Researcher: The target is beta-L-arabinobiosidase (hypBA2) from Bifidobacterium longum subsp. longum: TNVDSASKSTTNVAKDADVTGTTYAEKDTNYPAKNAVDGKTVMESFWGTKGSENKTDTLNIKFKDGKQKIDDIRLYFYQSSSSQTISGYAEPANYKLEYQKDDGTWAPIADQVRTPNYAGANYNRIQFTPVETTTIRVTFTPQAGMAVGVKEIEAYNT

The starting antibody Fv, with heavy chain (HC) and light chain (LC) each numbered sequentially, is: VH: QVQLVQSGAEVKKPGASVKVSCKAFGYTFTGHYLHWVRQAPGQGLEWVGWINPNSGGTNYAQKFQGRVTMTRDTSISTAYMELSRLRSDDTAVYYCARVRWGYDAFDIWGQGTMVTVSS VL: DIQMTQSPSSVSASVGDRVTIACRASQSISSYLNWYQQRPGKAPQLLIYAASSLQSGVPSRFSGSGSGTDFTLTINSLQPEDFATYYCQQSYYTPWTFGGGTKLEIK

Structure prediction before any mutation:
């Protein structure tokens, strides 16, 4: 399998990733985890956590092309102020970014610069010291009484 | 130099409220969450909650829900923690602390504010 | 809530000794385990973050290890300034929780 792409700075390596490790997907709904990696940032294409009894939920992203070098993650949240009437979703109160090491254990992504520096905008760019990994995961703490919707997660080598 | 400077010691009676301030120096105040942690005399550390100084959003430990309010004034780079309906077991040193992104560790602590609740 | 069990609660040791402090989480916290040193009358100070990474300015005689539920702080060749109380702390799940502390005393 191909480990790298020659044009990494322009290639979203999270697109069409294996998301089966994700901790929750809203059953019987249009909001499965695959919506977060389908390349669409439109309001109706999101992974939704409504109905989850977990205190946090984790979106798991295993890259389809194996090990990748990344330094830039972009998150697009379903916003509570959207023109959609889907109630119960809001940006997360917090999110944690981790990568899987070669020995299978997880480590926090180091030296993050978040733009913006809070969760709550529809576009969040996180730049960091490059890691080489097959898998990233993002763990979300929801706002009280709300669920989290993720329209897209993208990963780049910039 | 990066530092957090807290307001001075307080003595309160049961049933009163206390408001502790925490002023940030040397970094962009809205760029990091601020947390509050307390320590009763001779005891360990207990997390009270956080505030996002940019949005004002908060998260409180359940035992303080309904009694604690965290606010901030971004124009003076200052966070506040108010604890109401005080009781004697609220006697503690209250610390504000800054979180390091990515690892969620308290990399900068204020000097602490002693709050004594006695009748 | 995640319970953090820290052992021992106290230890007496001499300058030059090696000391090991254990911390156990009631469920997996990945590597979101931090260690703090607190001297009497002072605020805590960060020693180790992400289970094993040294904070800037912390001497190399301090080291951390572990992941998941079991974590260890090791202090090699104790110095007089190391006699303090040490706390572990998890930051993976709210409420963030601390171990009960380990008081390191001079023998």
């Amino acid at each position: 399998t191909n480990v790298d792409s020659a044009s990494k700075s322009t290639t979203n390596v999270a697109k069409d990733a294996d998301v089966t490790g994700t901790t929750y997907a809203e059953k019987d709904t249009n909001y499965p985890a695959k919506n977060a990696v389908d390349g669409k940032t439109v309001m109706e294409s999101f992974w939704g956590t409504k109905g989850s009894e977990n205190k946090t939920d984790t979106l798991n992203i295993k890259f389809k092309d194996g090990k990748q070098k990344i330094d830039d993650i972009r998150l697009y949240f379903y916003q509570s102020s959207s023109s959609q009437t889907i109630s119960g979703y809001a940006e997360p109160a917090n999110y944690k970014l981790e990568y899987q090491k070669d020995d299978g254990t997880w480590a926090p992504i180091a030296d993050q610069v978040r733009t913006p520096n809070y969760a709550g905008a529809n576009y969040n760019r996180i730049q960091f010291t490059p890691v080489e990994t097959t898998t990233i995961r993002v763990t979300f703490t929801p706002q009280a009484g709300m669920a989290v919707g993720v329209k897209e997660i993208e990963a780049y080598n910039t | 130099q990066v530092q957090l400077v807290q307001s001075g010691a307080e003595v309160k009676k049961p049933g009163a409220s206390v408001k502790v301030s925490c002023k940030a120096f040397g970094y962009t105040f809205t760029g990091h969450y601020l947390h509050w942690v307390r320590q009763a005399p001779g005891q360990g550390l207990e997390w009270v909650g956080w505030i996002n100084p940019n949005s004002g959003g908060t998260n409180y430990a359940q035992k303080f829900q309904g009694r604690v309010t965290m606010t901030r004034d971004t124009s003076i780079s200052t966070a506040y923690m108010e604890l109401s309906r005080l009781r004697s077991d609220d006697t503690a040193v209250y610390y504000c602390a800054r979180v390091r992104w990515g690892y969620d560790a308290f990399d900068i602590w204020g000097q602490g504010t002693m709050v004594t609740v006695s009748s | 809530d995640i319970q953090m069990t820290q052992s021992p609660s106290s230890v007496s040791a001499s300058v030059g000794d090696r000391v090991t402090i254990a911390c156990r989480a009631s469920q997996s916290i990945s590597s979101y385990l931090n260690w703090y040193q607190q001297r009497p009358g002072k605020a805590p100070q960060l020693l180790i973050y992400a289970a094993s990474s040294l904070q800037s300015g912390v001497p190399s005689r301090f080291s951390g290890s572990g992941s998941g539920t079991d974590f260890t702080l090791t202090i090699n060749s104790l110095q007089p300034e190391d006699f303090a109380t040490y706390y572990c702390q998890q930051s993976y799940y709210t409420p963030w929780t601390f171990g009960g502390g380990t008081k390191l005393e001079i023998k």

Modeller: All structures and substitution effects here come from computational predictions, not measurements.

Researcher: Is HC G57D with HC W101Y a neutral change for predicted binding?

Modeller: No, it's predicted to be highly detrimental. In the starting design, our baseline, HC G57 has no stable contact, while HC W101 rests against target R114 and N117. The candidate cannot be placed reliably, so its contacts cannot tell us which substitution is responsible.

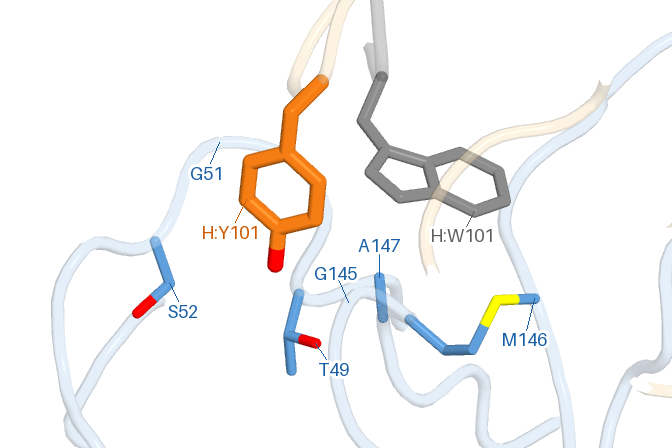
HC W101Y near target T49, S52 and M146, with the old binder overlaid on the new pose, the old side chain gray, the new one orange and target residues blue. Only one of the repeated predictions is pictured each time, with dashes for its possible hydrogen bonds; the description keeps to bonds found in a majority of the models.

Researcher: Tell me whether HC G57E gains or loses predicted affinity.

Modeller: It loses a great deal of predicted affinity, and again the pose is uncertain. Since the glycine has no lasting contact to lose, I infer that this starting design accommodates added bulk or negative charge poorly at that spot in CDR-H2.

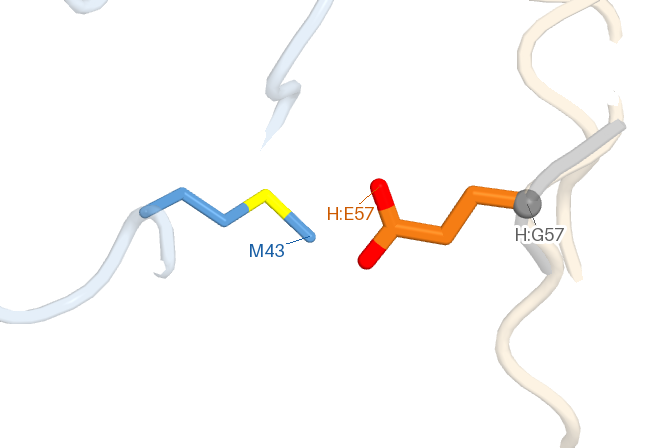
HC G57E near target M43, with the old binder overlaid on the new pose.

Researcher: How does HC G57D with LC S31Y compare with the baseline?

Modeller: It falls far short in predicted affinity. LC S31, in CDR-L1, hydrogen-bonds to the backbone of target W106, which a bulky tyrosine might struggle to do. But no dependable pose emerges, and HC G57D could also account for the loss.

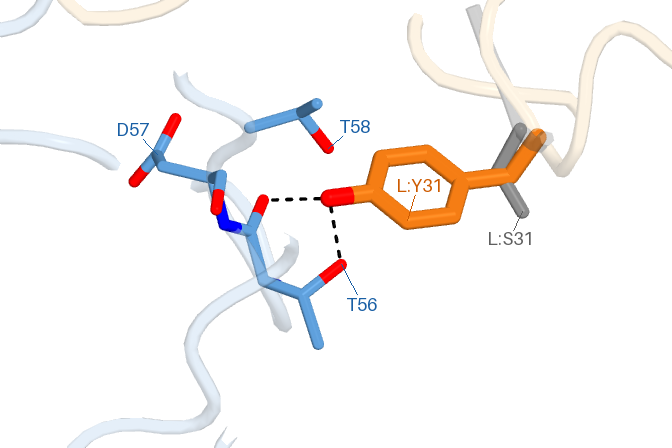
LC S31Y near target T56, D57 and T58, with the old binder overlaid on the new pose.

Researcher: Is HC G57D with LC S53R neutral?

Modeller: No, modelled binding is much worse. Neither original residue holds a steady contact, and the candidate's placement is unreliable. Every candidate so far puts an acid at HC 57, making that the common suspect.

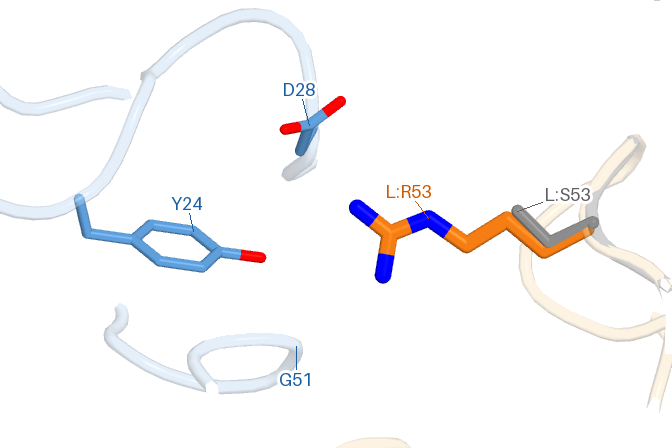
LC S53R near target Y24, D28 and G51, with the old binder overlaid on the new pose.

Researcher: Does HC H32Y gain or lose affinity?

Modeller: Neither; predicted affinity is about unchanged, so the starting design stays. This CDR-H1 position goes from no stable contact to grazing target N117. Elsewhere, gains such as HC Y103 against target D111 may offset the loss of HC W101's packing on target R114 and LC D1's salt bridge to target K55.

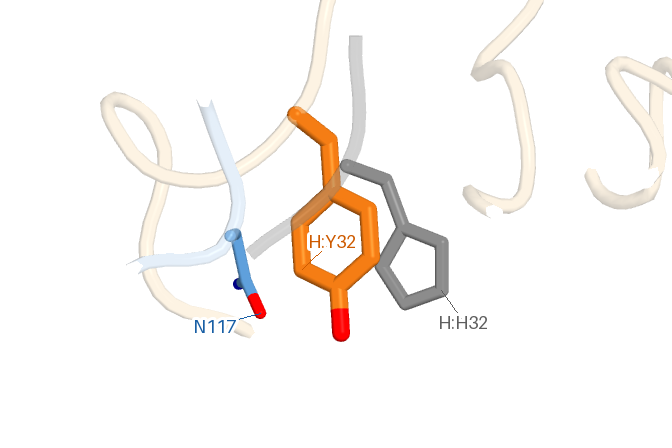
HC H32Y with target N117.

Researcher: How does the combination of LC Q27E, Y92W and T94Y compare?

Modeller: It is predicted to outperform the baseline by a wide margin, and all three substitutions carry forward. In CDR-L3, LC Y92 lies against target K96 alone, whereas the larger tryptophan also covers target E98 and T139. LC E27 newly brushes target K55, while LC 94 gives up its faint contact with that lysine. LC Y93 gains target T56, and LC D1 loses its salt bridge. Broader aromatic packing plausibly helps, though no substitution is isolated.

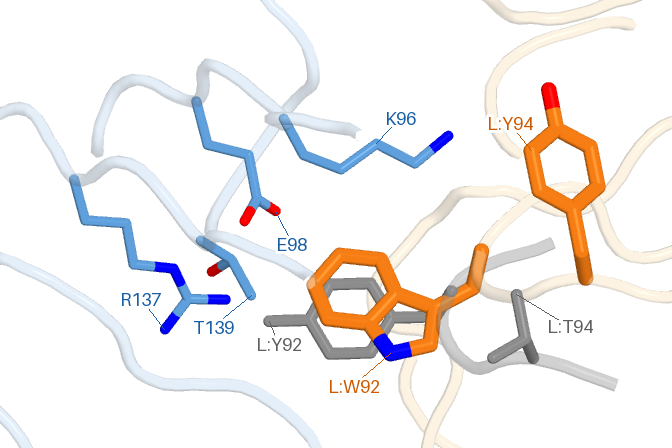
LC Y92W and T94Y with target K96, E98, R137 and T139.

Researcher: Is HC G57D neutral when combined with the reversions LC E27Q and W92Y?

Modeller: No, it's strongly detrimental in the prediction. LC 92 shrinks back to contacting only target K96, LC 27 loses its light touch on target K55, and HC D57 finds no steady partner. That fits a useful role for the tryptophan, although the other two substitutions may contribute.

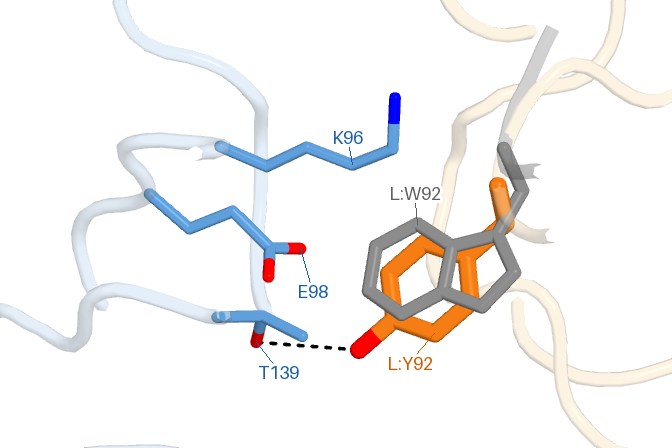
LC W92Y with target K96, E98 and T139.

Researcher: Tell me whether a candidate with LC S53R, Y93T and W96Y gains or loses affinity.

Modeller: It loses predicted affinity. LC Y93 lies against target K55 and T56, but the smaller threonine only skims T56. The previously unengaged LC 53 now grazes target Y99, P108 and A110, and LC 96 turns a marginal contact with target K96 into a hydrogen bond. HC W101 and LC Y94 also gain hydrogen bonds. Losing the ring at LC 93 may outweigh these additions.

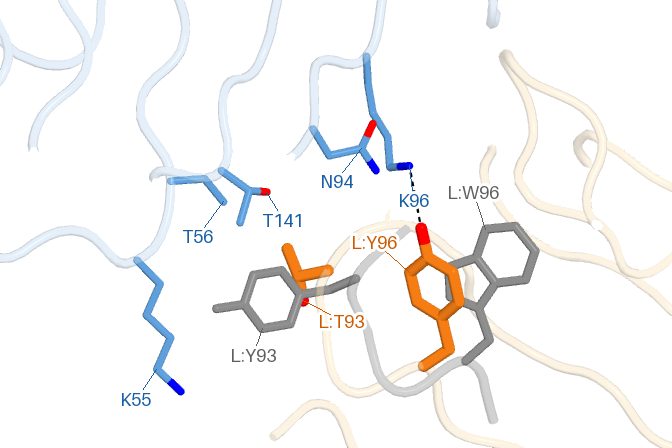
LC Y93T and W96Y with target K55, T56, N94 and K96.

Researcher: How does HC G57D with LC S53R and W96Y compare with the baseline?

Modeller: It matches the baseline closely in predicted affinity and is not adopted. LC R53 forms a salt bridge with target D111, and LC Y96 hydrogen-bonds to target N94, yet these new contacts bring no clear benefit. HC D57 remains unengaged and is apparently tolerable in this setting. The two LC substitutions are shared with the previous candidate, which adds to the suspicion against LC Y93T.

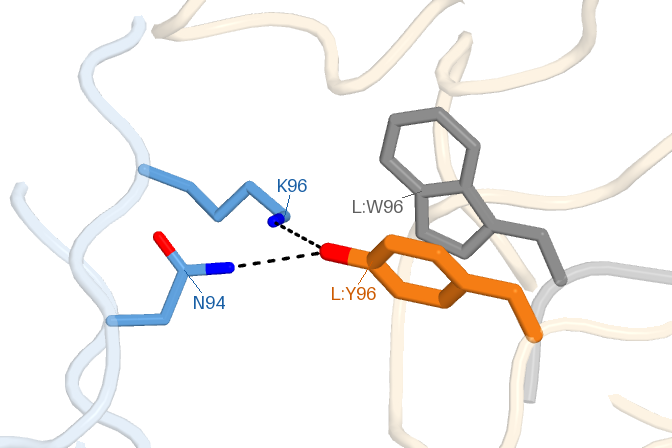
LC W96Y with target N94 and K96.

Researcher: Is LC A50L neutral as far as binding goes?

Modeller: Yes, it's predicted to be about neutral, so alanine stays. In CDR-L2, leucine keeps alanine's contact with target P108 and extends to target A110. However, HC Y103 loses A110 and LC Y93 loses target T56, while HC Y33 and W101 gain target A93. The packing seems mainly to be redistributed.

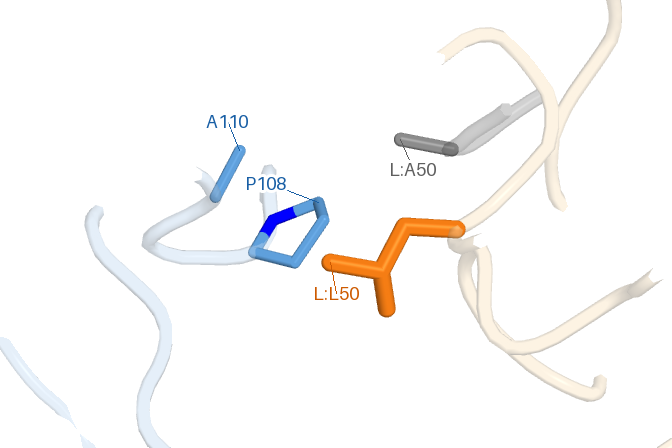
LC A50L with target P108 and A110.

Researcher: Does combining HC W101Y, HC G102A and LC W96Y gain or lose affinity?

Modeller: It gains predicted affinity and becomes the baseline. In CDR-H3, HC W101 sits against target Q112 and R114; tyrosine instead contacts target R114, N117 and Y118 and hydrogen-bonds to the R114 backbone. HC G102 only brushes target P108, I109 and Q112, whereas alanine, with its added methyl, settles against Q112. LC 96 shifts its faint contact from target K96 to target N94.

Elsewhere, HC Y103 bonds to the backbone of target I109, and the LC W92 backbone bonds to target K96, although HC D104 loses its salt bridge to that lysine. A better-seated CDR-H3 may explain the gain, but the credit belongs to the set.

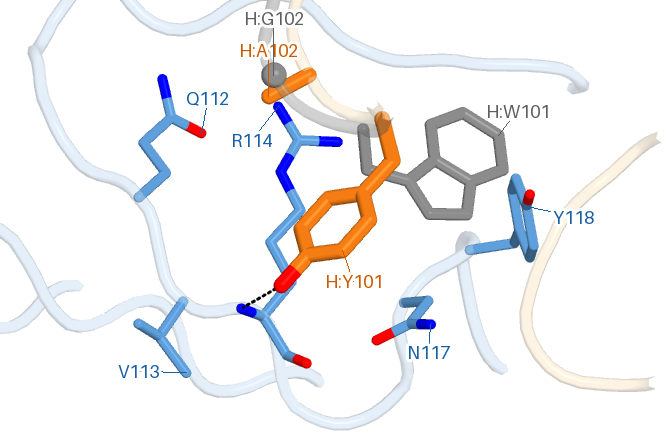
HC W101Y and G102A with target Q112, R114, N117 and Y118, with the old binder overlaid on the new pose.

Researcher: How does HC Y101H compare with that baseline?

Modeller: It outperforms it in predicted affinity and is kept. Histidine retains the packing on target N117 and Y118 but gives up tyrosine's contacts with target R114. HC A102 now meets R114, the HC T30 backbone bonds to target Y118, and HC Y103 bonds to the backbone of target Q112. The smaller ring may let its neighbours fit more closely.

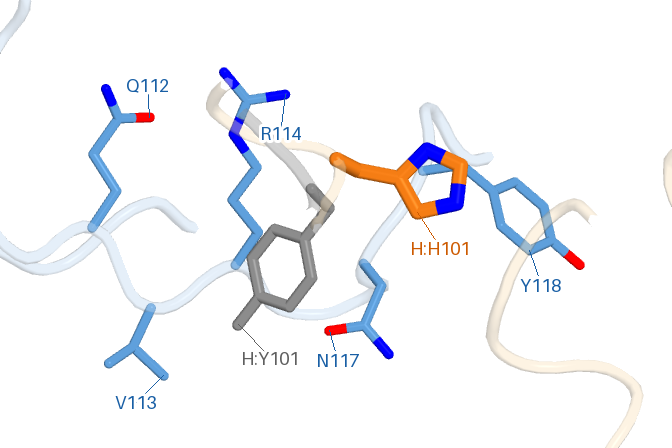
HC Y101H with target Q112, R114, N117 and Y118.

Researcher: Is HC H32S with LC Y94L neutral?

Modeller: No, it's detrimental to predicted binding. In the current baseline, HC H32 hydrogen-bonds to target N117, and serine preserves that. LC Y94 now rests on target T141 and hydrogen-bonds to target N94; leucine, lacking a polar group, keeps only the packing. HC H101, A102 and Y103 each lose a contact too, despite gains elsewhere. Either substitution could be responsible.

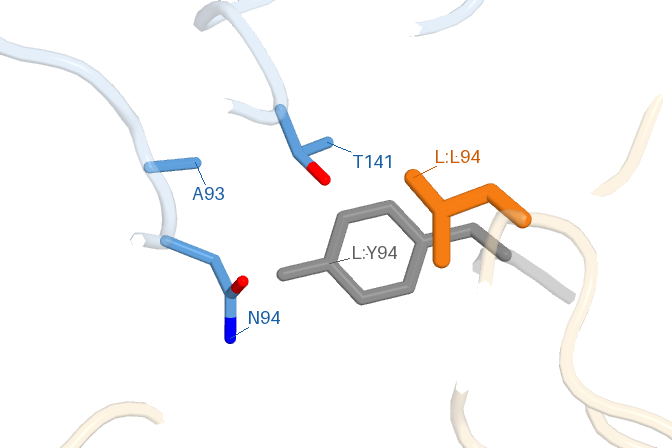
LC Y94L with target A93, N94 and T141.

Researcher: Tell me whether HC G31N gains or loses affinity.

Modeller: Neither; computed affinity is essentially unchanged, and glycine stays. Both residues bond to target N117 through their own backbone, which may explain why the side chain matters little. Other contacts are exchanged: HC N52 gains a hydrogen bond to target Y118, for example, while HC H32 loses its bond to target N117.

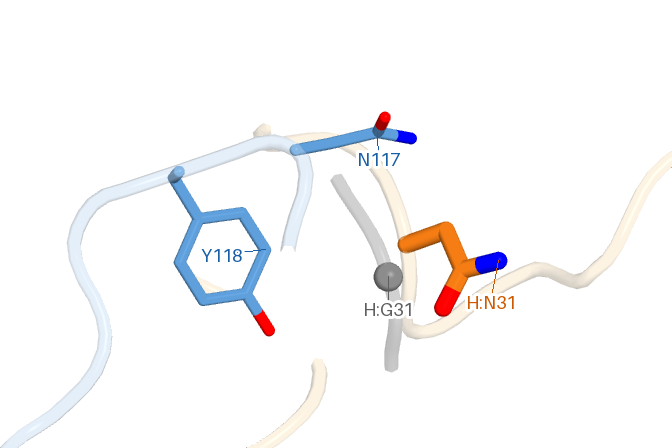
HC G31N with target N117 and Y118.

Researcher: Which design is best overall?

Modeller: The one carrying HC W101H and G102A with LC Q27E, Y92W, T94Y and W96Y. Its interface is confidently modelled, and it is predicted to bind far better than the start: VH: QVQLVQSGAEVKKPGASVKVSCKAFGYTFTGHYLHWVRQAPGQGLEWVGWINPNSGGTNYAQKFQGRVTMTRDTSISTAYMELSRLRSDDTAVYYCARVRHAYDAFDIWGQGTMVTVSS VL: DIQMTQSPSSVSASVGDRVTIACRASESISSYLNWYQQRPGKAPQLLIYAASSLQSGVPSRFSGSGSGTDFTLTINSLQPEDFATYYCQQSWYYPYTFGGGTKLEIK

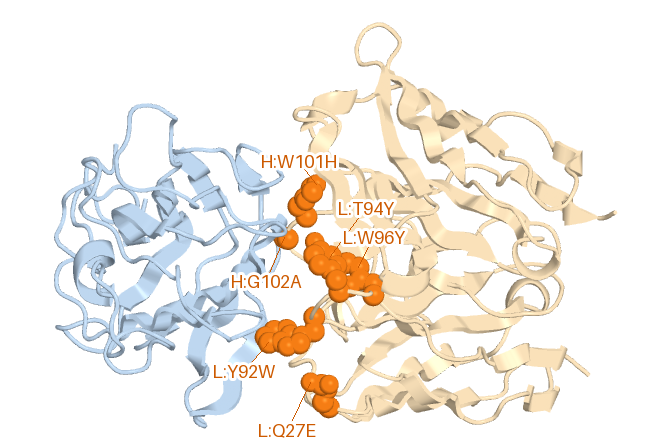
The final complex, with the target pale blue, the binder pale orange and side chains that differ from the start as orange spheres.

Researcher: What does this target want from a binder?

Modeller: On the LC side, the predictions favor aromatic rings, which can lie along long charged side chains: LC Y32 against target K96, E98 and P108, LC W92 against target K96 and T139, and LC Y93 against target K55. LC Y94 combines packing with a hydrogen bond to target N94. The support for these CDR-L3 choices comes from grouped substitutions.

On the HC side, they favor a compact ring at HC 101 against target N117 and Y118, a small side chain at HC 102 against target Q112 and R114, and HC Y103 bonding to the backbone of target I109, D111 and Q112. HC residues 30 to 33 add hydrogen bonds and packing around target N117 and Y118.

They argue for caution over shrinking the rings at LC 92 to 94, and over acids at HC 57, tolerated in only one combination. An extra salt bridge or hydrophobic contact does not necessarily improve predicted binding, so each substitution is best judged together with what its neighbours gain and lose.